User: How does an antibody grip a site made mostly of loops, where charged side chains sit among aromatic rings and exposed backbone? The target is large ribosomal subunit protein uL30 from Saccharolobus islandicus.

Target sequence: MVELLGIIRIRGWAKAPWYINETLEMLRLRYNFNTMMYPKTSQILGMLNKVSPYVTWGEIDPDTLKLLIIKRLETAKGDKVSDSYVKEVLKIENIDTMVKQLYEGKIYLHKLDQYFKLPIRLHPPKGGFKGSVKRPYKNKGEFGYRGDKINELMRRMM

Starting antibody Fv: VH: QVQLVESGGGVVQPGRSLRLSCTASGFTFDDYAMHWVRQAPGKGLEWVAAIAYGGSFKWYAESVKGRFTISRDNSKNILFLQMDSLRLEDTAVYYCARDYWEGQYFDYWGQGTLVTFSS VL: DIQMTQSPSSVSASVGDRVTITCRASQGISVWLAWYQQKPGKAPKLLIYVASDLQSGVPSRFSGSGSGSDFTLTISSLQPEDFATYYCQQANEWPLTFGGGTKVEHK

Folding the sequences together gives this model.
């Protein structure tokens, strides 16, 4: 089983050095609340530590990922993703199977942009942010690593 | 608790300039992007301009681009709209609006300030 | 620019009626749509964001639905304070644009 990181840009209109912006663009986190899922690798973690003041991330669970696909992931044409779409373009039975294969490392969402509109756009969290987006999560703020708490945040943003 | 109070509207001659202000209270002003939205008498709403919470990024409707300048003073909690080369079609009530966490929808509005013209 | 077309332009209704207002975008906007209520001489008030989510403090008789290009605001049982003009607004892309408004007035 592959661990997947869910990553949300939470400071979209803040001045950043060009090399920070370059890394954010490589992650496809160009605008605020852009959201991507990547396998947990040392390369991805290194990129996230570099851009940590602008993003928050953690390990996404399968139930949250399924909801994200159903509610916010769009086809390349901008339609909602359905079981029939997944069957047609990925040749797999349904969204549950898509989620399973993502965690098995058989497919990678970030490589499927011919079929899906990426990055995923979320809305600001229902109820607002609980801390300052200008402080780390571990210090009563919002940015940086939040572990499994990314799932609660994503659910308030979808 | 959240309050937005516009000022600076009035009667002006076409081609002249006017500066609108919006004083914010009851929230951390520099955490929020801010917008100007206008409404001509008896007409609908029209988005005019936006500014990011830090002031470095600005957006304008095409109808005002090059004539209007949005700015903010985060130390005084004031949003500004500098309106140059005013035209009759700029006649409207101008609202200051708070962007909910850069979501591009407006959870709080001021009561507006009227801009009109004399002949 | 995305044009937002509201219908009807006005509705005559009585207290207790179910009122439905529609909004159509000139291109797909996913769920990135808000609804506002505006009473005469007052600023607009946010009712619904992301097509269907109620803003805090908004009565549950208001509901929103739709995605893509077609959206609906429903008032399940009209109250005296609901006589107002309603606007939709897309947040899919710059420039932000509003519908022309729907006036809900006393029959």

Expert: It has to cover the rings while giving polar groups partners to replace the water they lose. Every structure and binding outcome here is computed, not measured. Numbering runs sequentially along each chain, without an antibody scheme.

User: What does heavy-chain Tyr53→Arg/light-chain Trp32→Gln do?

Expert: The pair is predicted to diminish binding sharply. At the start, Tyr53 in CDR-H2 rests against target Trp13 and Ala14, while Trp32 in CDR-L1 covers target Arg121, Leu122 and His123. The variant cannot be placed reliably on the target. Losing two aromatic surfaces may be the cause, but neither change can be blamed alone.

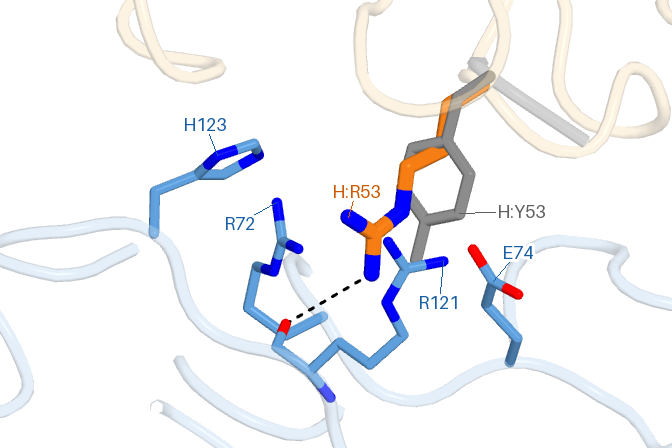
Heavy-chain Tyr53→Arg, with the old binder laid onto the new pose, shows the old side chain in gray, the new in orange, and target Arg72, Glu74, Arg121 and His123 in blue. Dashes in these pictures mark polar contacts in a single prediction; the text counts only contacts that most of the models share.

User: And light-chain Trp32→Tyr/Val50→Thr?

Expert: This step underperforms badly in silico, so the start remains the current lead. It shrinks the ring lying on target Arg121 through His123 and adds polarity in CDR-L2, where Val50 meets His123. No dependable complex emerges, leaving each change's share unclear.

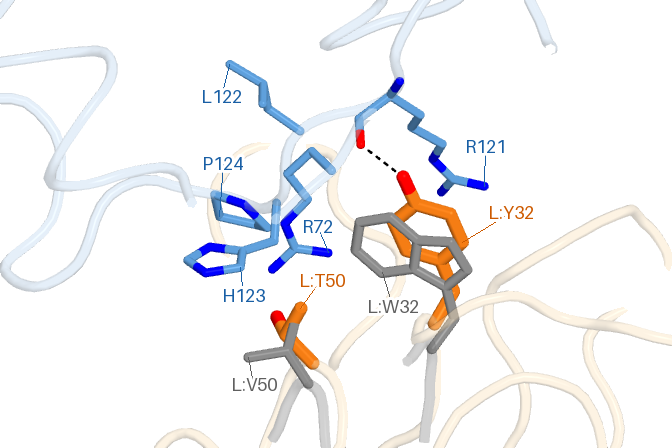
Light-chain Trp32→Tyr/Val50→Thr appears with target Arg72 and Arg121 through Pro124.

User: What about light-chain Val50→Asn/Ala91→Trp?

Expert: Together they are predicted to boost binding, and both enter the current lead. Asn50 stays against target His123 and adds a hydrogen bond, a natural pairing of amide and imidazole. In CDR-L3, Trp91 keeps alanine's backbone hydrogen bond to target Arg121. The added bond plausibly helps, though this step does not separate the two changes.

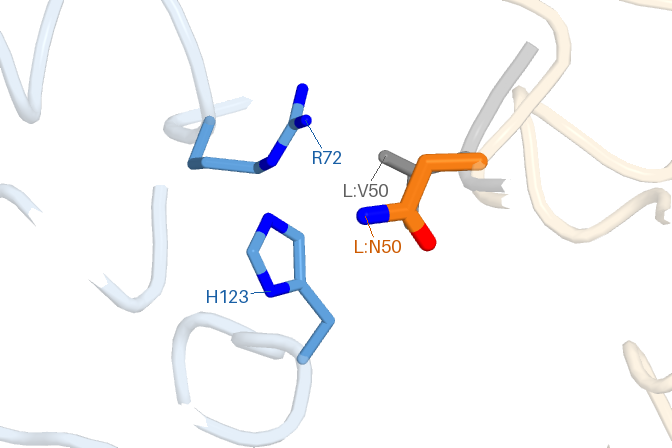
Light-chain Val50→Asn is shown with target Arg72 and His123.

User: How does light-chain Trp91→Asp fare from there?

Expert: It underperforms the current lead by a wide margin in silico, and Trp91 stays. The variant has no trustworthy bound arrangement. Tryptophan's bond to target Arg121 uses backbone that aspartate also has, so the contacts do not explain the drop.

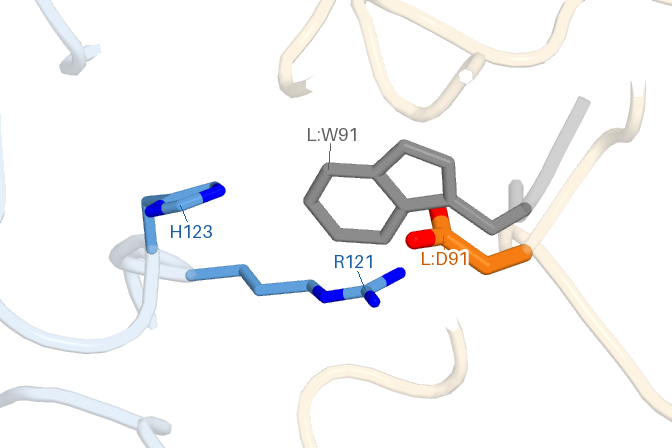
Light-chain Trp91→Asp is drawn with target Arg121 and His123.

User: What happens with heavy-chain Gly54→Asp, in CDR-H2?

Expert: Predicted binding is about the same, and the change is not kept. Glycine has no stable target contact, whereas aspartate leans on target Ala14. Hydrogen bonds appear from heavy-chain Asp31 to target Ser132 and from heavy-chain Ser56 to the backbone of target Lys15. However, heavy-chain Ala33 and Ala52 leave target Trp13, so gains and losses may cancel.

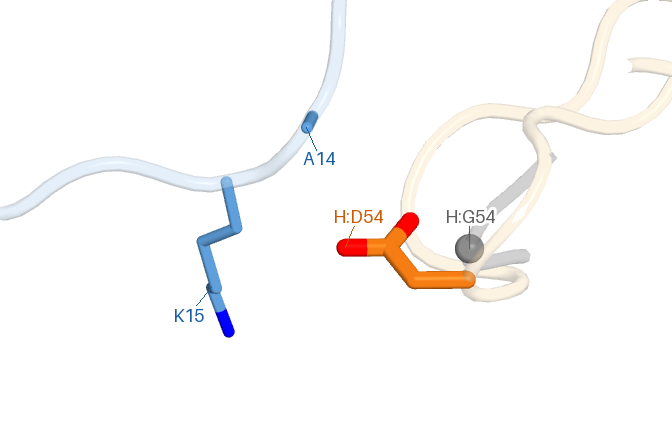
Heavy-chain Gly54→Asp appears with target Ala14 and Lys15.

User: And heavy-chain Gly54→Trp?

Expert: That is predicted to diminish binding and is set aside. Unlike glycine, the indole reaches target Lys134, and heavy-chain Ala50 gains contact with target Trp13. Added contacts do not account for a decline, though so large a ring may fit this loop awkwardly.

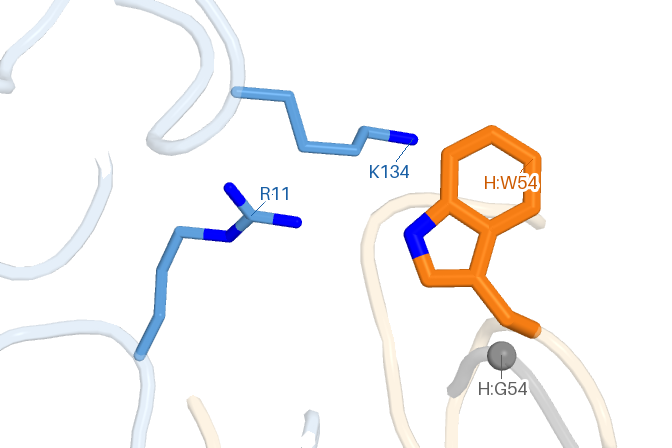
Heavy-chain Gly54→Trp is shown with target Arg11 and Lys134.

User: What about heavy-chain Gly54→Ser?

Expert: Serine slightly outperforms glycine in silico and joins the current lead. It only grazes target Trp13, where glycine has no lasting contact. A small side chain might steady the loop without crowding it, but the contacts offer little evidence.

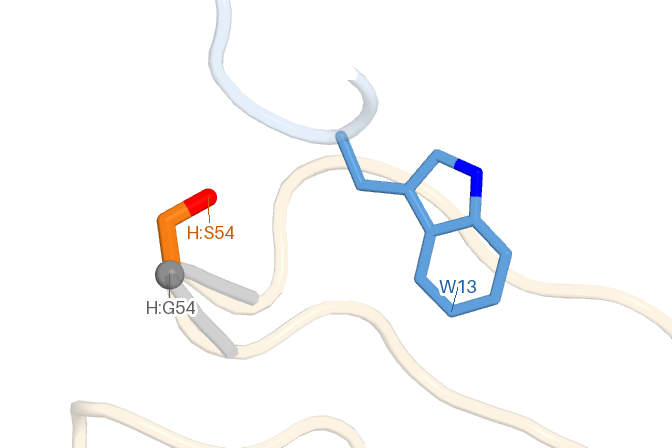
Heavy-chain Gly54→Ser is drawn with target Trp13.

User: In CDR-L1, what does light-chain Val31→Ser do?

Expert: It leaves predicted binding essentially level, so valine stays. Valine just brushes target Arg72, while the serine hydroxyl hydrogen-bonds to it. Elsewhere, target Trp13 gains heavy-chain Asp99 as a neighbor and loses heavy-chain Ala52. A neutral hydrogen bond to arginine may only repay the cost of displacing water.

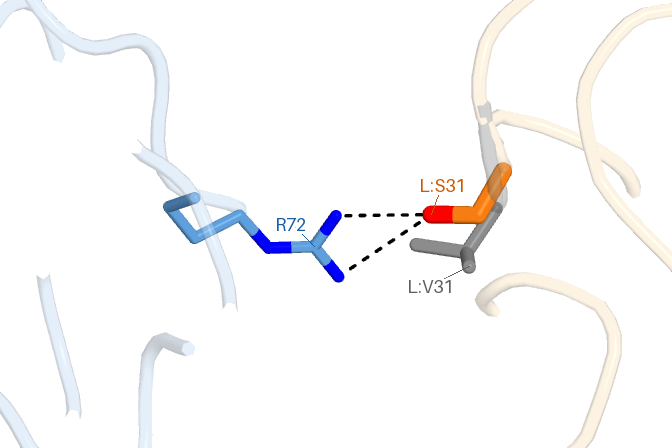
Light-chain Val31→Ser appears with target Arg72.

User: How does light-chain Val31→Trp compare?

Expert: It underperforms the current lead in silico and is dropped. The ring lies against target Arg72 and Glu74, reaching further than valine. But neighboring light-chain Trp32 loses target Arg72 and His123, and light-chain Asn92 loses its backbone hydrogen bond to target Arg121. The bulk seems to win contact at its neighbors' expense.

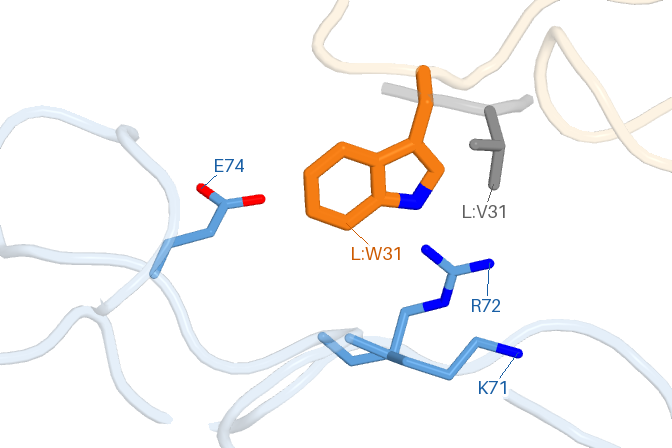
Light-chain Val31→Trp is shown with target Lys71, Arg72 and Glu74.

User: What about heavy-chain Asp31→Ser, in CDR-H1?

Expert: This change is predicted to diminish binding, so aspartate is retained. Its carboxylate forms a salt bridge with target Lys134, while serine finds no consistent partner. Light-chain Trp32 also slips off target Arg72 and His123. New contacts, including a hydrogen bond from light-chain Ser30 to target Glu74, apparently fail to compensate.

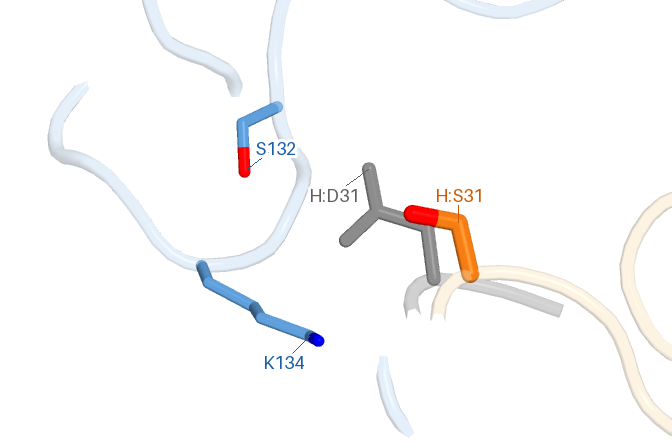
Heavy-chain Asp31→Ser is drawn with target Ser132 and Lys134.

User: And light-chain Val31→Asp?

Expert: This variant outperforms in silico and becomes the current lead. In place of valine's glancing contact, aspartate makes a salt bridge with target Arg72 and a hydrogen bond with target His123. Light-chain Asp53 also pairs with target Lys126, and heavy-chain Tyr100 bonds to the backbone of target Gly127. Since serine bonds to Arg72 without benefit, the negative charge is probably what matters.

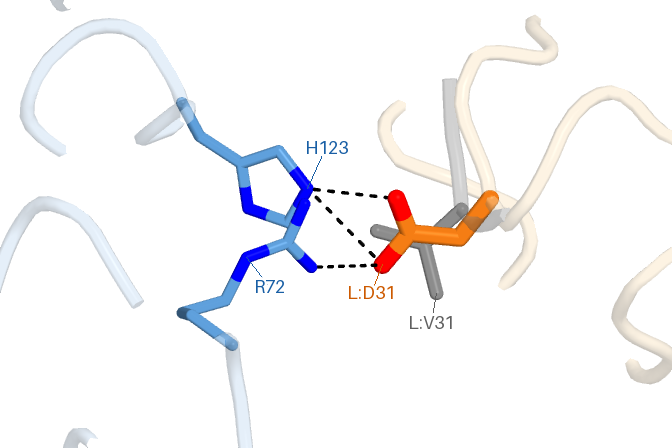
Light-chain Val31→Asp appears with target Arg72 and His123.

User: What does light-chain Trp91→Asp do in this background?

Expert: It roughly ties the current lead in silico and is not adopted. Aspartate preserves the backbone hydrogen bond to target Arg121, while heavy-chain Tyr53 gives up a bond to target Arg11 and settles against target Trp13. The same change is very costly before heavy-chain Ser54 and light-chain Asp31 are present. Those may make the interface more tolerant, so a verdict in one background need not transfer to another.

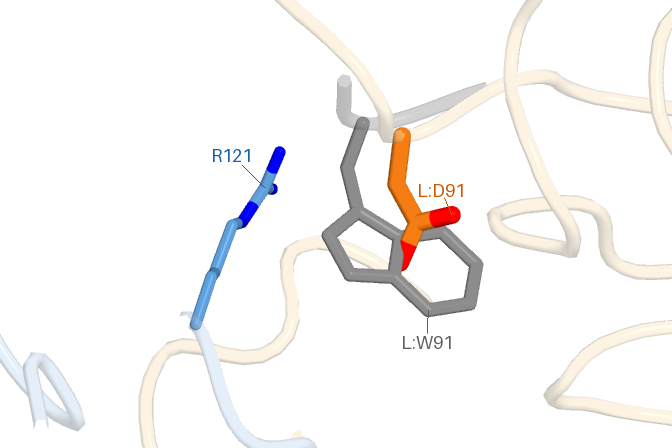
Light-chain Trp91→Asp is shown with target Arg121.

User: How about light-chain Asp31→His?

Expert: Histidine is predicted to diminish binding, and Asp31 stays. It touches target Arg72 and hydrogen-bonds to it, but the salt bridge and the bond to target His123 disappear. Light-chain Trp32 also loses Arg72. A mostly neutral ring appears to be a poor substitute for a carboxylate here.

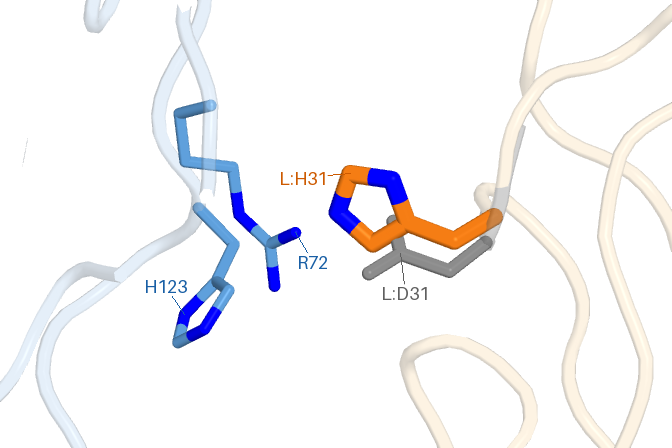
Light-chain Asp31→His is drawn with target Arg72 and His123.

User: And heavy-chain Trp101→Val/Glu102→Trp, in CDR-H3?

Expert: The pair underperforms severely in silico and is not kept. In the current lead, Trp101 lies on target Gly128 and Phe129. Glu102 rests against target Trp13 and hydrogen-bonds to target Asn32 and the backbone of Gly12 and Trp13. The variant yields no credible placement. Removing both a broad ring and a carboxylate probably undoes this arrangement, although their separate effects are unknown.

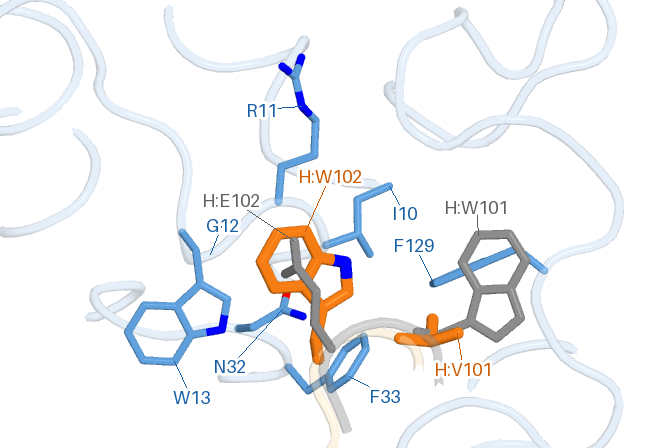
Heavy-chain Trp101→Val/Glu102→Trp appears with target residues including Gly12, Trp13, Asn32 and Phe129.

User: Which design ranks highest overall?

Expert: The one carrying heavy-chain Gly54→Ser and light-chain Val31→Asp/Val50→Asn/Ala91→Trp. It far outperforms the start in silico, and its interface is predicted with confidence.

Its sequence: VH: QVQLVESGGGVVQPGRSLRLSCTASGFTFDDYAMHWVRQAPGKGLEWVAAIAYSGSFKWYAESVKGRFTISRDNSKNILFLQMDSLRLEDTAVYYCARDYWEGQYFDYWGQGTLVTFSS VL: DIQMTQSPSSVSASVGDRVTITCRASQGISDWLAWYQQKPGKAPKLLIYNASDLQSGVPSRFSGSGSGSDFTLTISSLQPEDFATYYCQQWNEWPLTFGGGTKVEHK

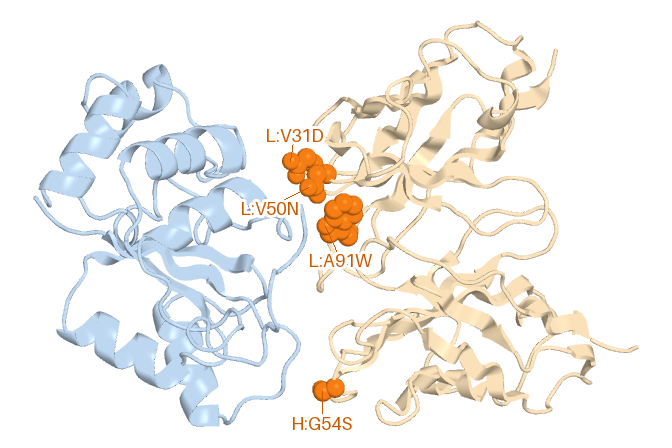
The whole final complex shows the target in pale blue and the binder in pale orange, with side chains that differ from the start as orange spheres.

User: So what does this target want from a binder?

Expert: The predictions favor short acidic side chains facing its basic residues. The best evidence is for light-chain Asp31 at target Arg72 and heavy-chain Asp31 at target Lys134. Heavy-chain Asp30 and light-chain Asp53 form further modelled salt bridges.

They also favor keeping an aromatic core. Heavy-chain Phe57 and Trp59 and light-chain Trp94 surround target Trp13, light-chain Trp32 covers target Arg121 through His123, and heavy-chain Tyr100 and Trp101 follow the target loop from Pro124 to Phe129. Hydrogen bonds come from heavy-chain Tyr53, Tyr100 and Glu102 and light-chain Asn50. These roles rest on modelled contacts or paired changes, so their individual weights are uncertain.

At heavy-chain position 54, a small serine is narrowly preferred, and at light-chain position 91, tryptophan is safer than aspartate across backgrounds. The predictions disfavor tryptophan at heavy-chain 54 or light-chain 31, removing the charge of either Asp31, and the paired replacements involving light-chain Trp32 or CDR-H3. Extra contact alone is no assurance of better predicted binding.